# Nanobody edits against a probable glycine cleavage system H protein

The target is a probable glycine cleavage system H protein: MKVKDYDVPEDLLYTKDHEWVRLEAEEAVVGITHYAAEMLHDVVFVTLPSLGAKVEAGKAVANVESVKSVSDVFSPLSGVVTSVNQELTQHPELINQDPYGRGWFFRAKLTSLEAERGGLMDPSSYAKLLEELVAQEG

The starting nanobody, numbered sequentially along its chain: QVQLQESGGGLVQPGGSLRLSCAASGSSFGLYKMGWYRQAPGKQRELVAAITPSGSTDYADSVKGRFTISRDNAKNTVYLQMNSLKPEDTAVYYCTAVRLFSGEEYWGQGTQVTVSS

Predicted starting complex, target first:
């Protein structure tokens, strides 16, 4: 689905902070949305979590620097990092070019999915949030 | 455009408590990262606490365990509960609103907190 020019894939979950989650059994892949990437403009640097790091829902786990701003990225779910996207070290622009594919940030094995899943937004709820944001921007 | 108004500052003895409030108007409050900064005389303005639309919080090390940020989206208000106040907490406290990722920010006029016997 799409809100204005912003893609909202129908197979993902979202946060109000513009993170996306792809659930894969007891693991999740995490990144930032197309809308977030557009608001950042050109991404020039990313700090990713370390392999094996514990991440907690609602805590900062990554940092994104662009020509426009610097932003923390918060983990949508609690878990332990099993993989990070090393391509972003030399190609942070993949976040702009392919935010839902090659622009992924990290993968984690989830530790509290049943307790935390209800706090995530489905695609239609996130699209409704984006409609409100776009209306404010004119 | 967001307009911010702080209240709740004042004079308090060491060890006391204050609750700061910041009312937001002009747009959807729930879509902004809300925060509190403070500036003591002769010092740089520093982050005290922040809370995202999803409720994720961040605190300066100097206030962890003593201060709590919270938000009430129905009232378009953010709060800073300040406990165990120390003289070094004396500063002007500013409410902020920041649009995520774009970095556009708005500031209140500030409210004075003075911790003194």
């Amino acid at each position: 689905m799409k809100v204005k020019d912003y893609d909202v894939p129908e197979d993902l979950l979202y946060t109000k902070d513009h993170e996306w989650v792809r659930l894969e059994a007891e693991e999740a892949v995490v990144g930032i949305t197309h809308y977030a990437a557009e608001m950042l403009h050109d991404v020039v640097f990313v700090t990713l979590p370390s392999l094996g790091a514990k991440v907690e829902a609602g805590k900062a786990v990554a940092n994104v620097e662009s020509v426009k701003s610097v932003s923390d990225v918060f983990s949508p779910l609690s878990g332990v990092v099993t993989s990070v996207n090393q391509e972003l070290t030399q190609h942070p622009e993949l976040i702009n070019q392919d935010p839902y594919g090659r622009g992924w940030f990290f993968r984690a094995k989830l530790t509290s999915l049943e307790a935390e899943r209800g706090g995530l937004m489905d695609p239609s709820s996130y699209a409704k949030l984006l409609e409100e944001l776009v209306a404010q921007e004119g | 455009q967001v307009q911010l108004q702080e209240s709740g500052g004042g004079l308090v003895q060491p060890g006391g408590s204050l609750r700061l409030s910041c009312a937001a108007s002009g747009s959807s409050f729930g879509l902004y990262k809300m925060g509190w900064y403070r500036q003591a005389p002769g010092k740089q303005r520093e982050l005290v606490a922040a809370i995202t639309p999803s409720g994720s919080t961040d605190y300066a090390d100097s206030v962890k365990g003593r201060f709590t940020i919270s938000r009430d989206n129905a009232k378009n208000t953010v709060y800073l509960q300040m406990n165990s106040l120390k003289p070094e907490d004396t500063a002007v406290y500013y409410c902020t609103a920041v649009r995520l990722f774009s970095g556009e920010e708005y500031w209140g006029q500030g409210t004075q907190v003075t911790v003194s016997s």

Nothing here is measured in a lab; structures and outcomes alike are computed predictions.

## CDR3 and CDR2 around the target's D17 and H18

Trial 1 makes L100W in the binder's CDR3, where the leucine rests against the target's D17 and H18. By the model's reckoning, the variant is a far weaker binder than the starting design, which remains the template, the design each edit is made on. The complex cannot be placed with confidence, so there are no new contacts to read. The indole is probably too large for the space leucine fills.

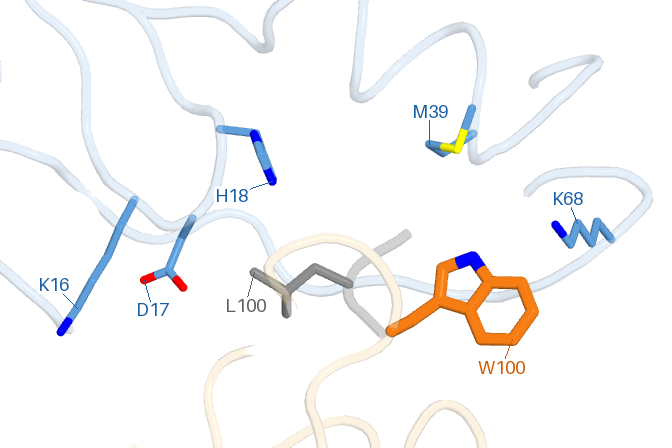
L100W near the target's D17, H18 and M39, with the old side chain in gray, the new one in orange and target residues in blue. Here and below, any dashes link polar atoms that lie close in one sampled model; the text follows the consensus of the predictions, so the two can differ.

Trial 2 makes S54D in CDR2. The serine hydrogen-bonds to the target's D17 through both its side chain and its backbone. The outcome is a large predicted loss of binding, with no reliable pose, and the edit is dropped. The likely trouble is charge: a hydroxyl that can donate to D17 becomes a carboxylate that repels it.

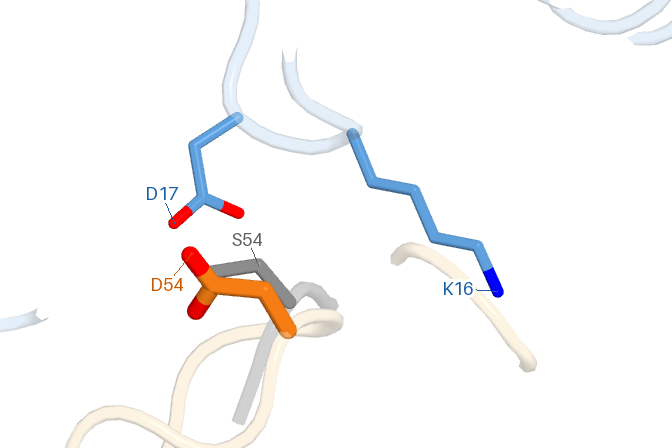
S54D laid onto the template's pose, beside the target's K16 and D17.

Trial 3 makes F101Y in CDR3. The phenylalanine sits among the target's H18, I32, A36, L40 and S71, and its backbone hydrogen-bonds to S69. The variant is predicted to associate more readily than the template and takes its place. Tyrosine keeps the same neighbors and the same backbone bond. Its hydroxyl may suit a pocket that mixes polar and nonpolar residues, but no new hydrogen bond appears, so the contacts do not explain the gain.

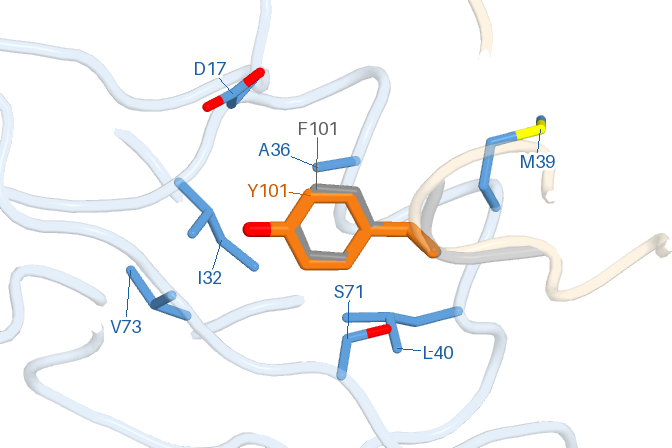
F101Y among the target's I32, A36, L40 and S71.

Trial 4 makes P53L in CDR2, where the proline lies against the target's K16. The model reckons this a much weaker binder and finds no dependable pose, so the F101Y design stays the template. Proline restrains the backbone between two binder residues that hydrogen-bond to D17, T52 and S54. Leucine may loosen that turn, crowd K16, or both.

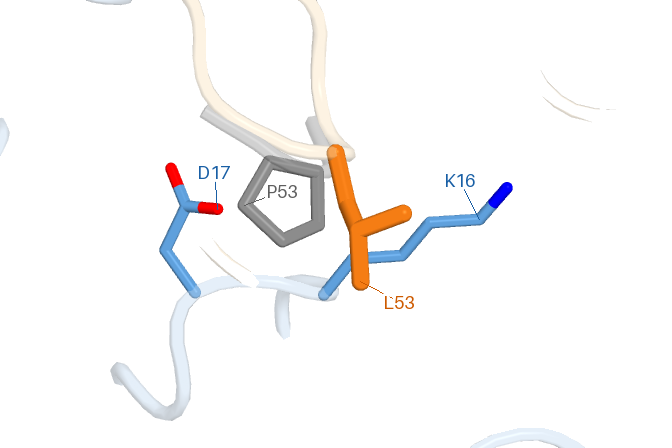
P53L laid onto the template's pose, next to the target's K16 and D17.

## The CDR3 pocket, the CDR2 turn and the C-terminal helix

Trial 5 combines S28P, S54F, L100N and Y101I. In the template, S28 of CDR1 hydrogen-bonds to E132 and Q136 on the target's C-terminal helix, S54 bonds to D17, L100 covers D17 and H18, and Y101 fills its pocket. The result is a steep fall in predicted binding, and none of the edits is kept. With all three loops altered and the pose uncertain, no single edit can be blamed, though losing the ring at 101 and the nonpolar side chain at 100 could each cost packing.

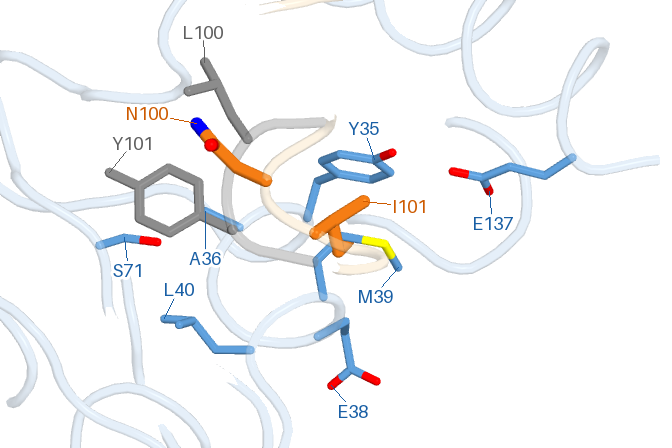
Y101I and L100N laid onto the template's pose, near the target's A36, M39, L40 and S71.

Trial 6 makes T52Y, P53F, R99H and Y101F. T52 hydrogen-bonds to the target's D17 and lies against D17 and F74, while P53 touches K16. In CDR3, R99 leans on L133, hydrogen-bonds to Q136 and forms a salt bridge with E137, and Y101 occupies the pocket. The variant is expected to associate far less readily, and the template stands. No trustworthy pose emerges. Two adjacent rings may overload the CDR2 turn, and histidine, short and mostly neutral, is unlikely to sustain the salt bridge.

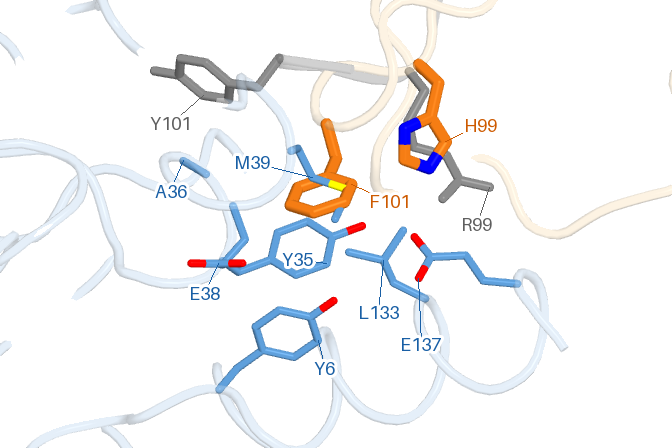
Y101F and R99H laid onto the template's pose, with the target's A36, M39, L133 and E137.

Trial 7 repeats T52Y, P53F and Y101F, changing the same contacts with D17, F74, K16 and the pocket but leaving R99 in place. By the model's reckoning, this too binds far more weakly than the template, without a settled pose, and it is discarded. The loss therefore does not require R99H. Since phenylalanine at 101 is compatible with the starting complex, suspicion falls mainly on the CDR2 pair.

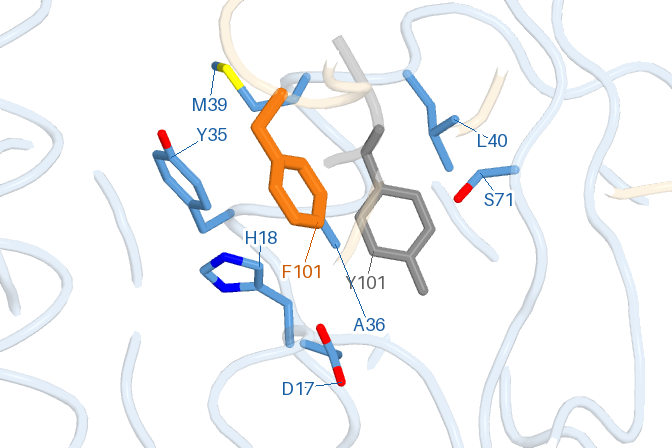
Y101F near the target's H18, A36, L40 and S71.

Trial 8 makes T52F, R99H and Y101F, replacing the threonine that bonds to D17, the arginine that pairs with E137 and the pocket tyrosine. The outcome is a large loss of computed binding, with the placement again uncertain, and the template is unchanged. Keeping P53 is evidently not enough. Phenylalanine at 52 adds bulk and cannot make threonine's side-chain hydrogen bond, but its effect cannot be separated from the changes at 99 and 101.

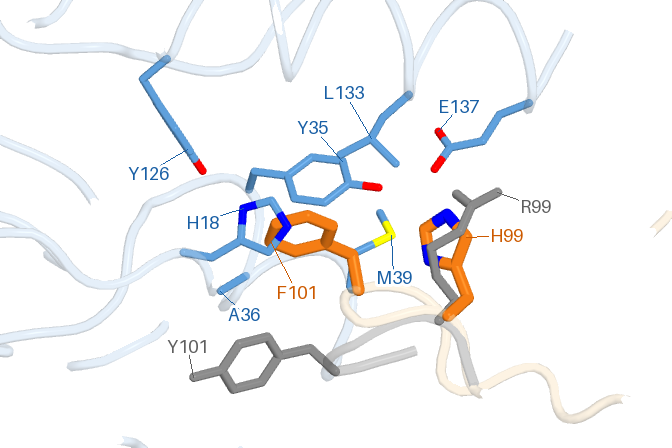
Y101F and R99H laid onto the template's pose, with the target's H18, M39, L133 and E137.

Trial 9 makes S27T, P53L and Y101W. S27 in CDR1 only grazes the target's Q136, P53 rests on K16, and Y101 lies in the pocket by I32 and L40. The variant is predicted to associate much less readily and is set aside, with no credible pose to inspect. P53L does comparable damage alone, so this says little about threonine at 27 or whether the pocket can hold tryptophan.

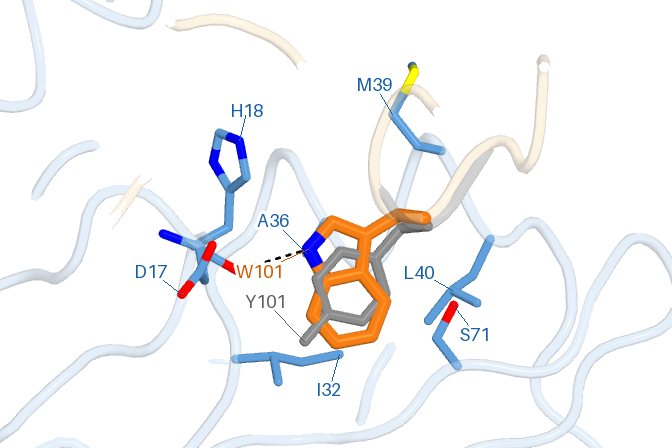
Y101W near the target's H18, I32, A36 and L40.

Trial 10 makes L31Y, T52K and S54E. L31 in CDR1 nestles against L129, E132 and L133 of the target's C-terminal helix, while T52 and S54 both bond to D17. The model makes this a far weaker binder, cannot place it confidently, and leaves the template ahead. Glutamate at 54 plausibly repeats the repulsion suspected for aspartate. Lysine at 52 might be expected to complement D17, but any such benefit is not enough here, and neither it nor L31Y can be judged separately.

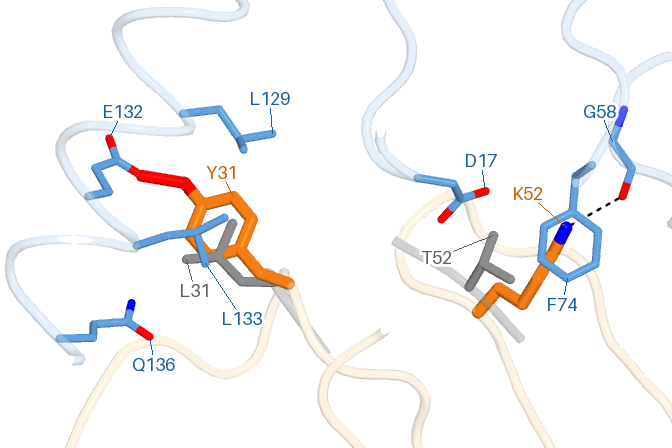
L31Y and T52K with the target's L129, E132, L133, D17 and F74.

Trial 11 makes P53F alone, replacing the proline that touches the target's K16. The outcome is a sharp drop in predicted binding, with no well-defined complex, and proline stays. This edit would be sufficient to account for trials 6 and 7, so they cannot establish that T52Y is harmful. Leucine and phenylalanine now give the same result, suggesting that the position needs proline's compactness or its hold on the backbone.

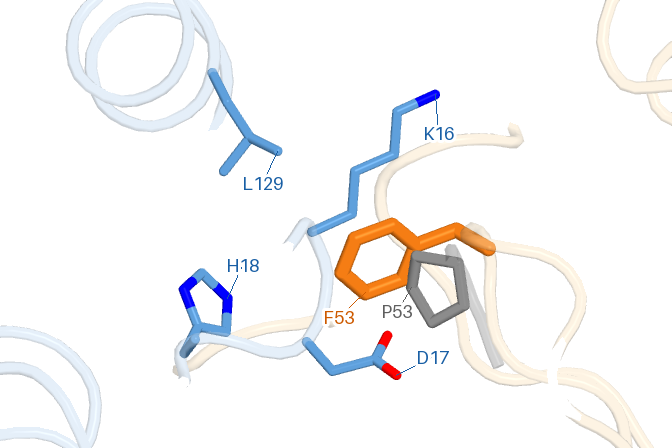
P53F laid onto the template's pose, near the target's K16, D17 and H18.

## The helix edge and the K16–D17 loop

Trial 12 makes S28G, S54A and R99K. S28 hydrogen-bonds to the target's E132 and Q136, S54 bonds twice to D17, and R99 engages L133, Q136 and E137. The variant is predicted to associate more readily than the template, and all three edits carry forward. G28 now only brushes Q136, and K99 is scarcely in contact with E137. A54 keeps the backbone bond to D17 and sits against that residue, while the binder's S27 gains a backbone hydrogen bond to Q136.

These mostly thinner contacts do not explain the gain. Glycine may let CDR1 settle differently, but no edit is isolated. We do learn that the serine hydroxyls at 28 and 54 are dispensable in this combination, which supports charge, more than a missing hydroxyl, as the problem with S54D.

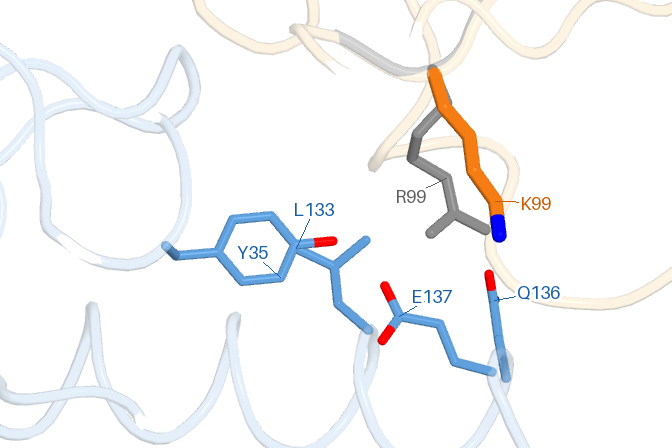
R99K beside the target's L133, Q136 and E137.

Trial 13 makes S27I, F29M, A54N and S56N. In CDR1, S27 has its backbone bond to the target's Q136, and F29 has no consistent target contact. In CDR2, A54 lies on D17 and bonds to it through the backbone, while S56 hydrogen-bonds to the backbone of G58 and rests against G58 and F74. By the model's reckoning, the variant is a stronger binder, and it becomes the template.

N54 retains the backbone bond to D17, adds a hydrogen bond to the backbone of K16 and lies against both. N56 trades the bond to G58 for one to D17, staying in contact with G58 and F74. K99 now forms a salt bridge with E137, whereas I27 only skims Q136 and M29 still has no steady contact. The richer network around D17 is a plausible source of the gain, since an amide can donate hydrogen bonds without bringing aspartate's charge, but the four edits are only tested together.

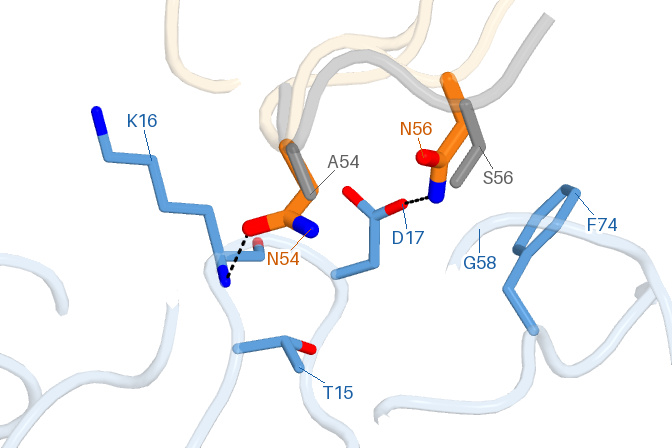
S56N and A54N around the target's K16, D17, G58 and F74.

## The CDR3 contacts around H18 and L40

Trial 14 makes Y101V. The tyrosine still contacts the target's H18, I32, A36, L40 and S71, with its backbone bonded to S69. The outcome is a large predicted loss of binding, without a convincing pose, so tyrosine is retained. Valine is probably too short to span a pocket that either phenylalanine or tyrosine can fill; being hydrophobic does not seem sufficient.

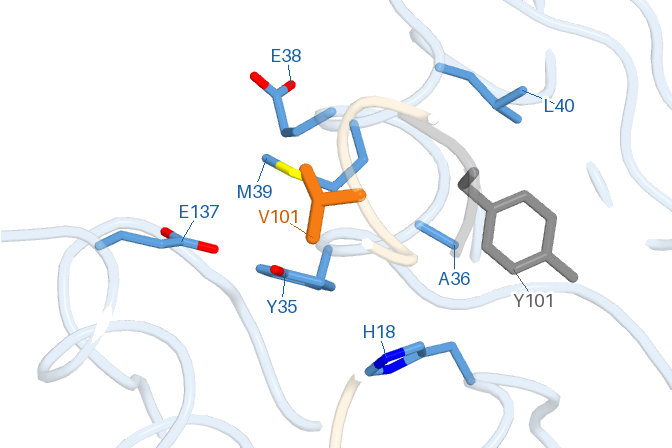
Y101V laid onto the template's pose, near the target's H18, A36, M39 and L40.

Trial 15 makes L31K, T52Y, L100P and Y101D. These replace the leucine on the target's L129, E132 and L133, the threonine on D17 and F74, the leucine on D17 and H18, and the pocket tyrosine. The variant is expected to associate far less readily, has no secure pose and is not kept. Charges at two largely nonpolar contacts are likely to be costly, and proline may distort CDR3, but the individual shares are unknown.

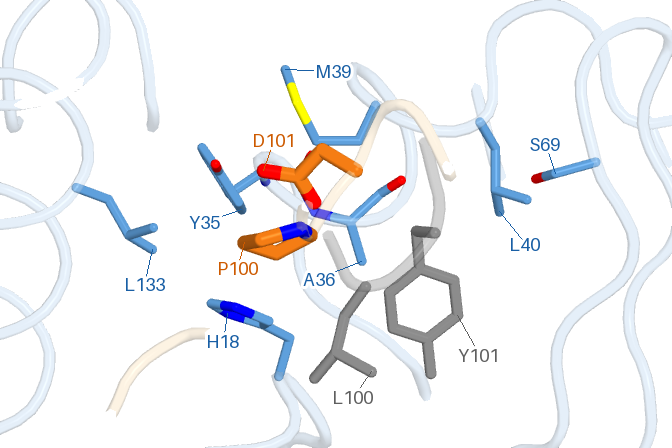
Y101D and L100P laid onto the template's pose, near the target's H18, A36, L40 and S69.

## What this target wants from a binder

The best design is that of trial 13, carrying S27I, S28G, F29M, S54N, S56N, R99K and F101Y. It is predicted to bind far better than the start, with a confidently modelled interface.

Its sequence is: QVQLQESGGGLVQPGGSLRLSCAASGIGMGLYKMGWYRQAPGKQRELVAAITPNGNTDYADSVKGRFTISRDNAKNTVYLQMNSLKPEDTAVYYCTAVKLYSGEEYWGQGTQVTVSS

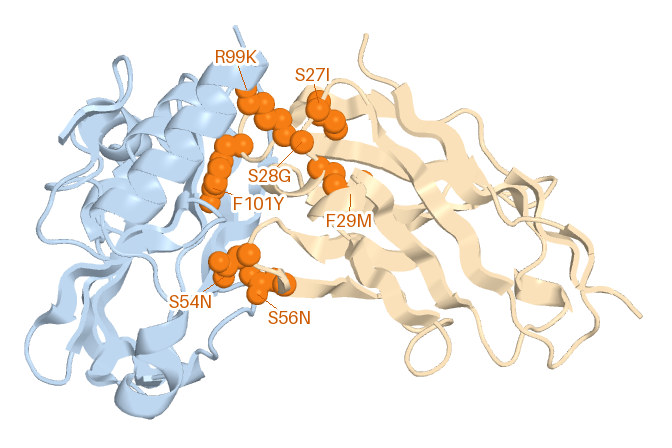
The final complex, with the target in pale blue, the binder in pale orange and side chains that differ from the start as orange spheres.

In CDR3, the predictions favor an aromatic ring at binder position 101, tyrosine over phenylalanine, in the pocket formed by the target's H18, I32, A36, L40 and S71. Beside it, they favor leucine at 100 against D17 and H18, with S102 resting on M39.

At the target's K16–D17 loop, they favor proline at 53 flanked by small or moderately sized neutral residues. T52, N54 and N56 all hydrogen-bond to D17, although serine and alanine also fit at 54.

Along the target's C-terminal helix, the favored designs keep L31 against L129 and L133 and a positive residue at 99 near E137, while CDR1 positions 27 to 29 tolerate change. The preferences at 31, 52 and 99 are less certain, because those positions change only alongside others.

The clearest things to avoid, each strongly disfavored in the predictions as a single edit, are aspartate at 54 next to the target's D17, leucine or phenylalanine at 53, tryptophan at 100 and valine at 101.